# Editing an Antibody Fv Against a DUF7455 Domain-Containing Protein

The target is a DUF7455 domain-containing protein from Actinomycetota.

Target sequence: MSSQITMEQTPLNSLDRCDRCGAQAYVRAILVSGGQLLFCSHHAKSYAEGLKPVAAVIQDETQKLANQAAN

Starting antibody, with each chain numbered sequentially: VH: QVQLVQSGGEVKKPGASVKVSCKASGYTLTGYYLSWVRQAPGQGLEWMGWILPNTGNTKYAQKVQGRVSMTIDTHTSTANMELRSLRSDDTAVYYCAKSLLTYSSSGDYLARAVWGQGTTVTVSS VL: DVVMTQSPLSLPVTLGQPASISCRSSQSLLFGDLALLFSWFQQRPGQSPRRLIYKASTLASGVPDRFSGSGSGTDFTLKISRVEAEDVGVYYCMQDLQYPVTFGGGTKVEIK

A model of the two together, with the target as the first chain:
């Protein structure tokens, strides 16, 4: 069972942009190397398989979108 | 202003250990990786590893795995890197660096890369 | 490990003229179609390194716009549109896609 590294990170906000498309980011992926990528909810899904072998931490704030849609 | 202030230079014999400290000021420890990089005389930069301040989790370069320990004292906002079983080829300037690695958060001034001034470690017999 | 090969190793330049530094990686630095886990650093004589470019082409805060970065895959370039005296130093590329993090060997820029 791989352990997730838990980090206290600055919450994502409207200034944080998806590295693929420039839309608001809701996911931060931190790689084993320590490098970081930001994704909107769409591209977080698109890159999910590629992230599995290299990601150390996934900071997933997509629940914010689910909360907004429910309102 | 964010600063990283490192401990003074040291002269060591082969087989000894060295501890280099890196004190942060101007920010609270957050989830930003703190990295250690060294530079042998006349040579380029070599990554040694990183530590996450909040958890103490580490990842070390394989070349130094087993000889290095990186720790954080959140009370004093001080990171420490200990390198054991020193060899002459460990002679280098040792840097700590905040946010050395690629970081995508725009507008967050804490995401800026900041380097310590460097600590010279000389290993001679 | 990903080997980062810089050229040239030494770059004598004339003030006011353009300069270009190349970095080639031994493995592709693409993550999917993204080539963003790549940075350029400058180390002036007697100083700590500082970041110039991150995400291959984004200028770090406080860096003059005469610096630019480009590239993808295995080939990356740092350009200085008009070299100034304060640009003397050693320039390093770095990748942080793959463990371990690796740097190029450096390019020494000097005024001739």
């Amino acid at each position: 069972m791989s352990s997730q590294i838990t980090m206290e990170q600055t919450p994502l906000n409207s200034l944080d942009r998806c590295d693929r498309c420039g839309a608001q980011a809701y996911v931060r992926a931190i790689l084993v190397s320590g490098g970081q990528l930001l994704f909107c909810s769409h591209h977080a899904k698109s890159y999910a398989e590629g992230l599995k072998p290299v990601a150390a931490v996934i900071q997933d704030e997509t629940q914010k979108l689910a909360n907004q849609a429910a309102n | 202003q964010v600063q990283l202030v490192q401990s003074g230079g040291e002269v060591k014999k082969p087989g000894a250990s060295v501890k280099v400290s890196c004190k942060a000021s101007g920010y609270t420890l957050t989830g930003y990786y703190l990295s250690w990089v060294r530079q042998a005389p006349g040579q380029g930069l070599e990554w040694m590893g990183w530590i996450l301040p909040n958890t103490g989790n580490t990842k070390y370069a394989q070349k130094v795995q087993g000889r290095v320990s990186m720790t954080i004292d959140t009370h004093t906002s001080t990171a420490n890197m200990e390198l054991r079983s020193l060899r002459s080829d460990d002679t280098a300037v040792y840097y700590c660096a905040k946010s050395l690695l690629t970081y995508s958060s725009s507008g967050d001034y804490l995401a800026r890369a900041v380097w310590g001034q460097g600590t010279t470690v000389t290993v001679s017999s | 490990d990903v080997v980062m090969t810089q050229s040239p190793l030494s770059l004598p330049v004339t003030l006011g003229q353009p300069a270009s530094i190349s970095c080639r990686s031994s493995q592709s630095l693409l993550f999917g179609d993204l080539a963003l886990l790549f940075s350029w650093f400058q180390q002036r004589p007697g100083q700590s390194p500082r970041r110039l470019i991150y995400k291959a082409s984004t200028l770090a805060s406080g860096v003059p716009d005469r610096f630019s970065g480009s590239g993808s895959g295995t080939d990356f370039t740092l350009k200085i549109s008009r070299v100034e005296a304060e640009d003397v130093g050693v320039y390093y590329c770095m990748q942080d896609l793959q463990y371990p993090v690796t740097f190029g060997g450096g390019t020494k820029v000097e005024i001739k």

Every structure here is a computed model, and whether a change helps or hurts binding is likewise a computer prediction that no experiment has checked.

## Light L37→W, light D96→N, light Y99→R

This mutant changes three light-chain residues. L37, in CDR-L1, lies against the target's G35 and L37. D96, in CDR-L3, forms a hydrogen bond through its backbone to the target's S33 and rests against G35. Nearby Y99 makes only slight contact with V32 and S33. The replacements bring a larger aromatic ring, a neutral amide and a positive charge.

By the score, the mutant ranks far worse than the starting design, which remains the best design so far. The model cannot place the new side chains reliably, so there are no new contacts to compare. Tryptophan may be too bulky for the space leucine fills, but the three replacements cannot be separated.

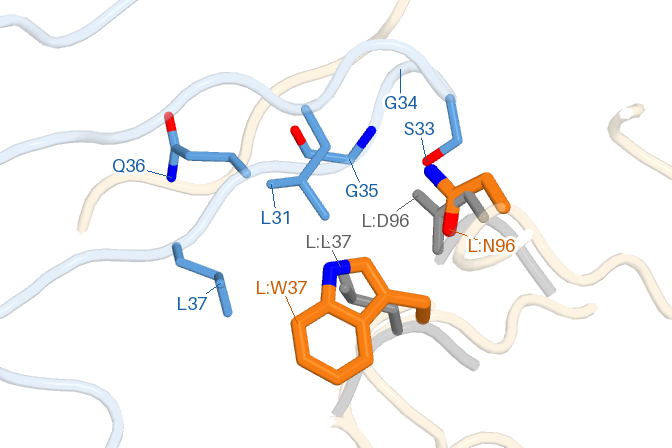
Light L37→W and D96→N near the target's L31, S33, G34, G35, Q36 and L37, with old side chains in gray, new ones in orange and target residues in blue. In every panel, a dashed line is a polar contact in that particular model; the description keeps to bonds found in a majority of the models.

## Heavy G31→L, heavy N54→K, light F31→S

Heavy G31, in CDR-H1, just grazes the target's M7, while heavy N54, in CDR-H2, sits against E8. Light F31, in CDR-L1, has a broader footprint: its ring covers the target's L37, Y47, G50 and L51. The mutant puts leucine, lysine and serine at these positions.

It is inferior by the score, and the starting design is kept. Heavy L31 now grazes E8, heavy K54 lies against M7, and light S31 keeps only Y47. Light D33 and L34 also lose their packing against R20. Serine is small and polar, so it probably covers this largely nonpolar patch poorly, though the other two replacements may share the blame.

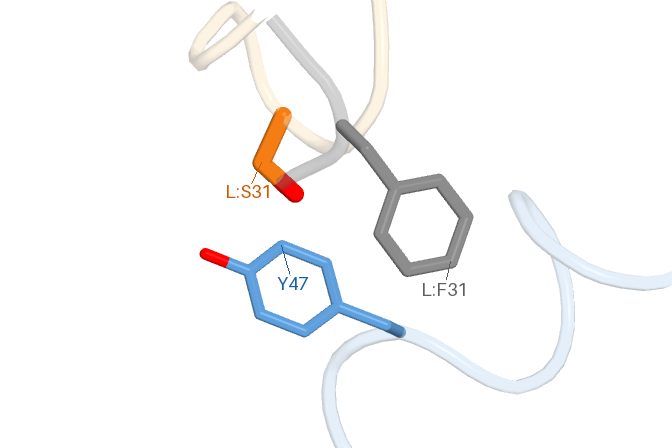
Light F31→S beside the target's Y47, with the old binder laid onto the new pose.

## Light F31→L

Here light F31 changes alone, from an aromatic ring to a smaller, still nonpolar side chain. In the best design so far, F31 touches the target's L37, Y47, G50 and L51.

This mutant ranks better and becomes the best design so far. L31 keeps G50 and L51, and the neighboring light L37 gains contact with the target's L31. Two hydrogen bonds disappear from the model, however: heavy W50 to the backbone of V32, and heavy S105 to D16. Leucine probably suits the patch because it stays nonpolar, but the contacts alone do not explain why it outranks phenylalanine.

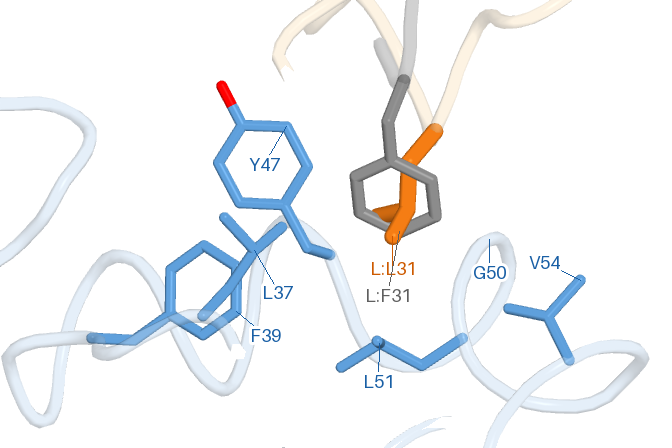
Light F31→L near the target's L37, F39, Y47, G50, L51 and V54.

## Heavy L52→N, light Q98→F, light Y99→G

Heavy L52, in CDR-H2, has slight contact with the target's E8. In CDR-L3, light Q98 brushes S33 and V54, and light Y99 now rests against V32. The mutant swaps in a polar amide, an aromatic ring and a residue with no side chain beyond hydrogen.

The score places it lower, so the light F31→L design is kept. Light F98 does settle against V54, but heavy N52 has no steady contact and light G99 only skims S33. The pose also shifts, adding hydrogen bonds from heavy Y32 to Q36 and from heavy W50 to the backbone of V32. Glycine cannot replace the tyrosine's contact with V32, which may be part of the cost.

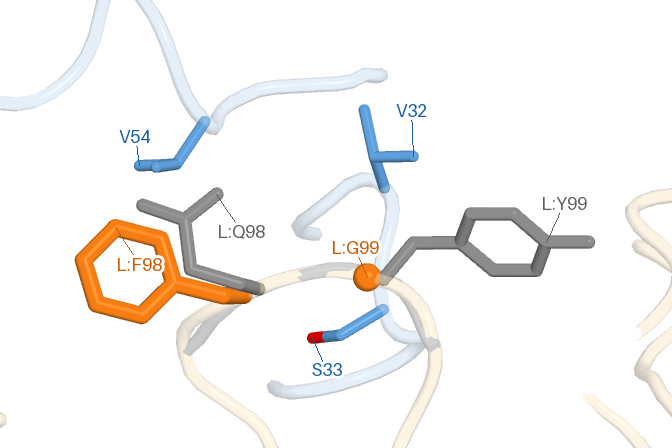
Light Q98→F and Y99→G near the target's V32, S33 and V54.

## Heavy Y33→F

Heavy Y33, in CDR-H1, lightly touches the target's I30, G34 and Q36. Phenylalanine keeps the ring and removes the hydroxyl.

The mutant ranks far worse, and the best design so far is unchanged. In a shifted pose, F33 lies against A56 instead. Heavy W50 loses G34 and light D96 loses its backbone hydrogen bond to S33, while other residues pick up new contacts. The drop seems to go with the altered pose, but the contacts do not show why so small a change would cause it.

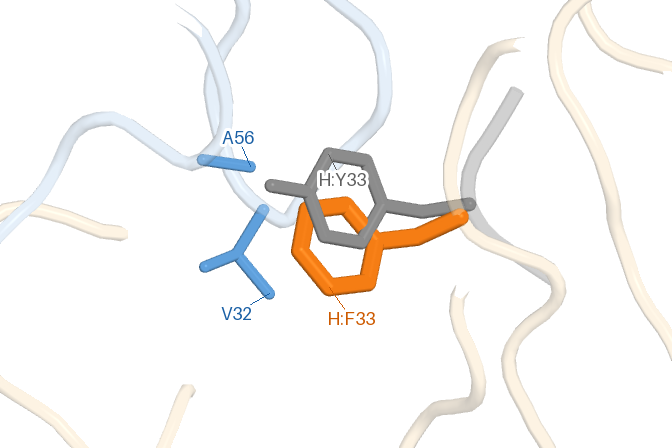
Heavy Y33→F near the target's V32 and A56, with the old binder laid onto the new pose.

## Heavy Y103→A, light G32→R, light D33→Y

Heavy Y103, in CDR-H3, rests against the target's Q36. In CDR-L1, light G32 skims Y47, and light D33 both packs against Y47 and hydrogen-bonds to it. The replacements trim the first side chain to a methyl group, add a long positive one and exchange an acid for a ring.

This mutant is far inferior by the score and is set aside. Its interface cannot be modelled with confidence, so the new contacts are unknown. Alanine is too small to cover what tyrosine covers, which may contribute, but no single replacement can be blamed.

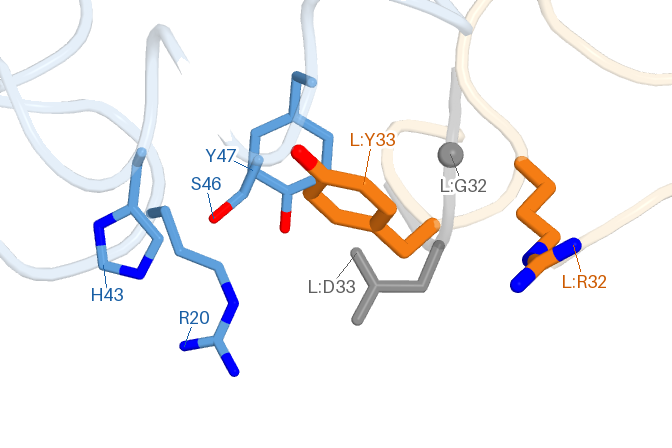
Light G32→R and D33→Y near the target's R20, H43, S46 and Y47, with the variant laid onto the earlier design's pose.

## Light Q98→F

Light Q98→F is now made alone. The glutamine has slight contact with the target's S33 and V54.

The result is about level with the best design so far, which stays in place. F98 packs against V54, a sensible pairing of nonpolar groups, yet the extra contact brings no predicted gain.

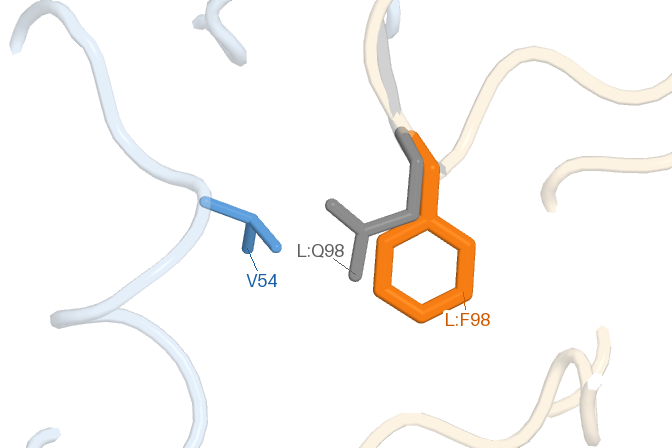
Light Q98→F beside the target's V54.

## Light D96→R

In the best design so far, light D96 holds the target's S33 through a backbone hydrogen bond. Arginine reverses the charge and lengthens the side chain.

The mutant ranks worse and is not carried forward. R96 keeps the backbone hydrogen bond, as a side-chain replacement can, but the pose shifts and light L34 loses F39 and Y47. Heavy Y33, T55 and Y103 gain contacts elsewhere. The larger, oppositely charged side chain may disturb the fit around it.

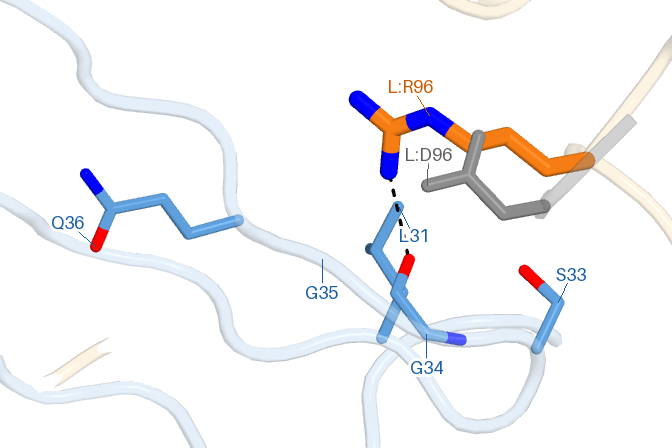
Light D96→R near the target's L31, S33, G34, G35 and Q36.

## Heavy T55→M

Heavy T55, in CDR-H2, makes slight contact with the target's T6. Methionine is longer and more nonpolar.

By the score this mutant is inferior, and the best design so far stands. M55 reaches I5, as does heavy N57, and heavy W50 gains a hydrogen bond to the backbone of V32. The pose shifts too. These contacts look favorable and do not explain the lower rank.

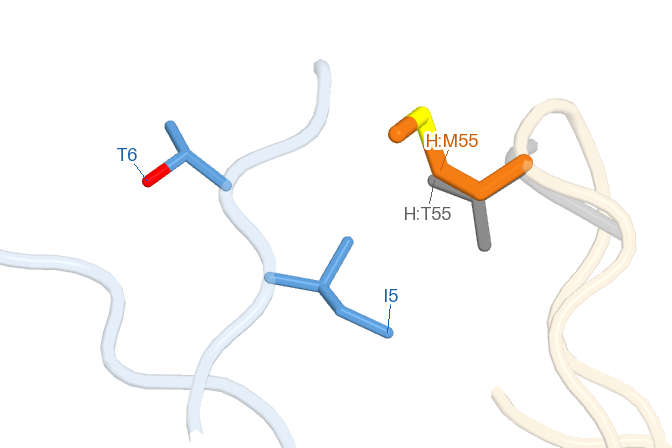
Heavy T55→M near the target's I5 and T6, with the old binder laid onto the new pose.

## Heavy N54→Q, light L34→I, light Y99→H

Heavy N54 brushes the target's E8. Light L34, in CDR-L1, lies against R20, F39 and Y47, and light Y99 covers V32. Each replacement is fairly conservative: a longer amide, a branched isomer and a smaller ring.

The mutant ranks worse, leaving the best design so far as it was. Heavy Q54 gains a hydrogen bond to the backbone of E8, and light H99 still covers V32. Light I34, however, keeps only R20 in a shifted pose. Isoleucine's different shape may fit less well here, though three replacements came together.

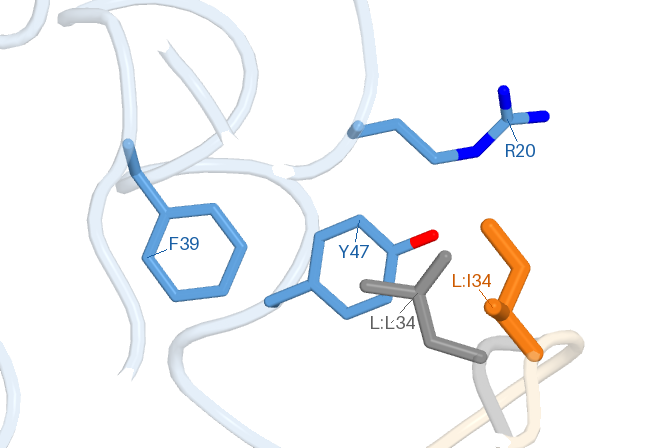
Light L34→I near the target's R20, F39 and Y47.

## Light D33→I

Light D33 packs against the target's Y47 and hydrogen-bonds to it. Isoleucine is nonpolar and uncharged.

This single replacement ranks far worse and is dropped. I33 touches Y47 and L51, but the hydrogen bond is gone, since isoleucine's side chain cannot form one. In the shifted pose, light L31 also loses G50 and L51, and light L34 loses F39. Losing the polar link is a likely part of the cost.

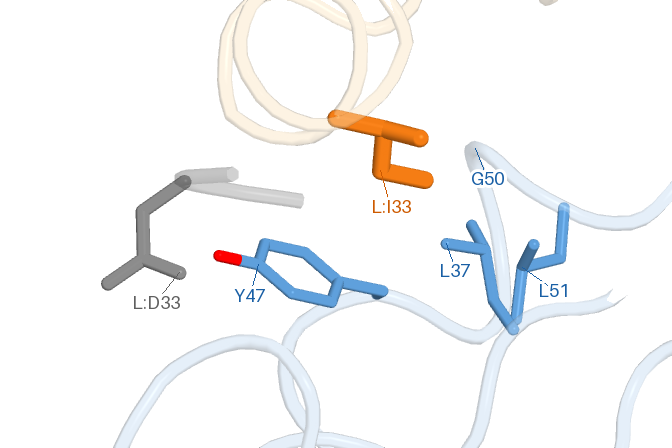
Light D33→I near the target's L37, Y47, G50 and L51, with the old binder laid onto the new pose.

## Heavy Y33→F, heavy D108→E, heavy A111→D

Heavy Y33→F appears again, now with two replacements in CDR-H3. Y33 lightly touches the target's I30, G34 and Q36, whereas D108 and A111 have no steady contact with the target. D108→E keeps the negative charge and A111→D adds one.

The mutant is superior by the score and becomes the best design so far. F33 rests against I30 and G34, a reasonable place for a nonpolar ring, while E108 and D111 still do not touch the target. Because Y33→F alone ranks far worse, the gain belongs to the combination, and the contacts do not show how the CDR-H3 replacements contribute.

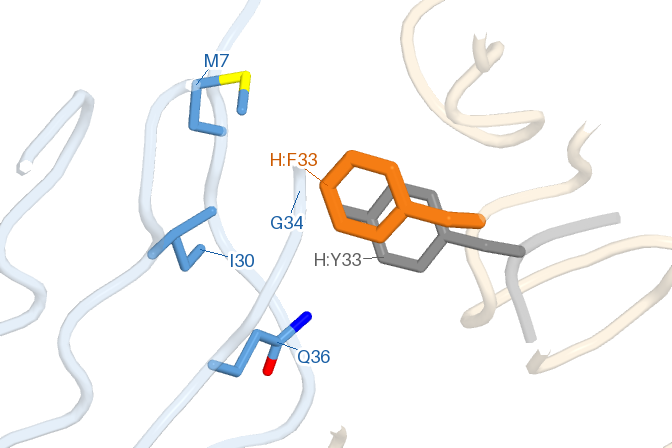
Heavy Y33→F near the target's M7, I30, G34 and Q36.

## Light L34→I, light K55→D, light Y99→I

Light L34 lies against the target's R20, F39 and Y47. Light K55, in CDR-L2, forms a salt bridge with D19, and light Y99 covers V32. The mutant installs two isoleucines and an aspartate.

It ranks far worse, so the best design so far is retained. No reliable pose emerges. K55→D would set a negative charge near the target's negative D19, turning attraction into repulsion. That is a plausible cause, but not an isolated one.

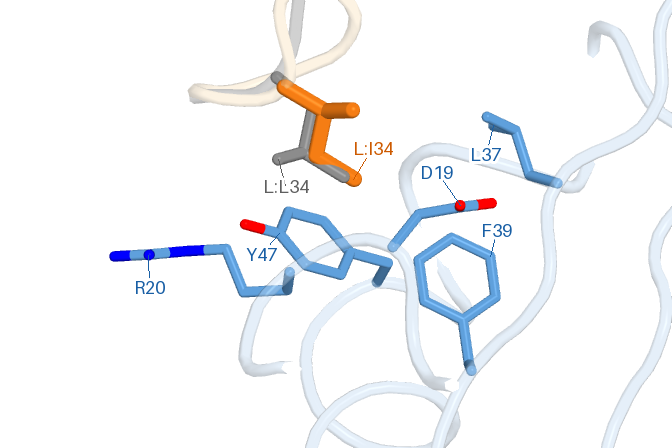
Light L34→I near the target's D19, R20, L37, F39 and Y47.

## Heavy L101→I, light L36→T, light L37→F

Heavy L101, in CDR-H3, rests against the target's G34. Light L36 touches D19 and L37, and light L37 touches L31, G35 and L37. Isoleucine, threonine and phenylalanine take their places.

The score puts this mutant far below the best design so far, which does not change. Again the interface has no trustworthy model. Threonine is smaller and more polar than leucine, so it may cover the target's L37 less well, but the replacements cannot be told apart.

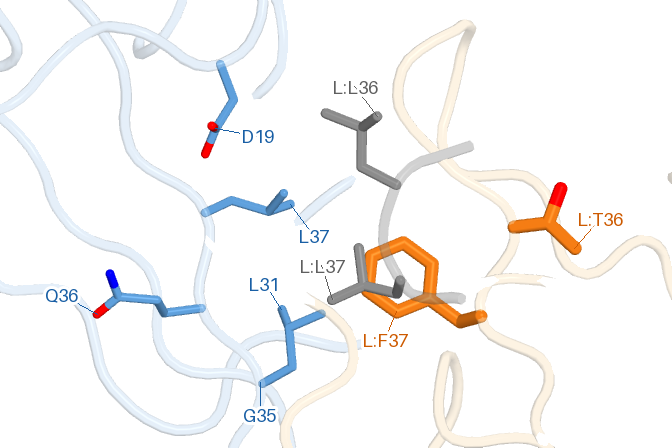
Light L36→T and L37→F near the target's D19, L31, G35, Q36 and L37.

## Heavy Y32→E

Heavy Y32, in CDR-H1, has no steady contact with the target. Glutamate trades its ring for a negative charge.

The mutant ranks about the same, and the best design so far is kept. E32 has no steady contact either, which fits the absence of a clear effect.

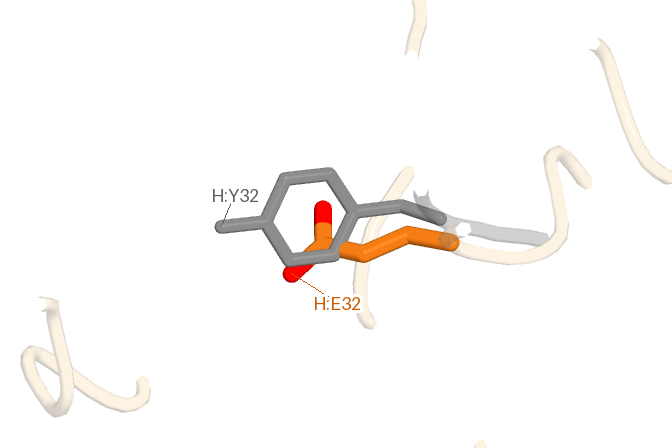
Heavy Y32→E, with no target residue close enough to be drawn.

## The final design

The overall best is the mutant with light F31→L, heavy Y33→F, heavy D108→E and heavy A111→D. It ranks far better than the start, and its modelled interface carries moderate confidence.

Final antibody: VH: QVQLVQSGGEVKKPGASVKVSCKASGYTLTGYFLSWVRQAPGQGLEWMGWILPNTGNTKYAQKVQGRVSMTIDTHTSTANMELRSLRSDDTAVYYCAKSLLTYSSSGEYLDRAVWGQGTTVTVSS VL: DVVMTQSPLSLPVTLGQPASISCRSSQSLLLGDLALLFSWFQQRPGQSPRRLIYKASTLASGVPDRFSGSGSGTDFTLKISRVEAEDVGVYYCMQDLQYPVTFGGGTKVEIK

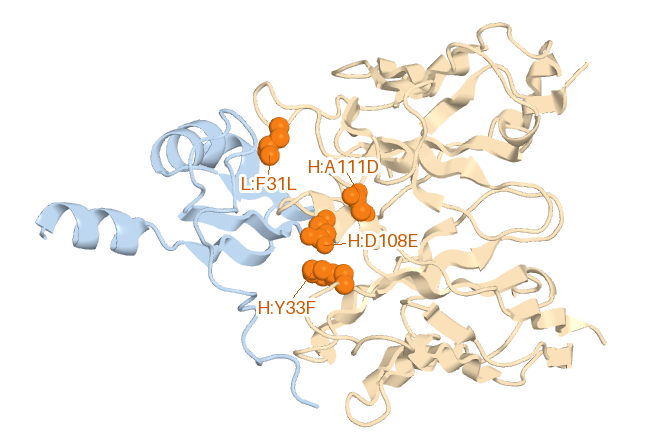
The whole final complex, with the target in pale blue, the binder in pale orange and the side chains that differ from the start as orange spheres.

## What this target wants from a binder

The predictions favor a nonpolar light-chain CDR-L1 with one acid in it. Leucine at light 31 suits the target's G50 and L51. Phenylalanine ranks lower there, and serine appears only in a worse combination. Leucines at light 34, 36 and 37 cover F39, Y47, L31 and L37; their replacements rank worse, but always in company. Light D33 should stay acidic, since it bonds to Y47 and, in the final model, forms a salt bridge with R20. Isoleucine there ranks far worse on its own.

Positive light K55 suits the target's D19, so a negative charge is best avoided there. Light D96 is preferred over arginine. An aromatic side chain at light 99 covers V32, though every replacement tried there came with others. Light 98 tolerates glutamine or phenylalanine.

On the heavy chain, W50, K59, L101 and the CDR-H3 stretch from T102 to S105 line the target's strands and nearby loops. Phenylalanine at 33 is favored only alongside the two CDR-H3 replacements. Threonine at 55 is preferred over methionine, a reminder that an added contact need not mean a better predicted binder. Position 32 appears free to vary.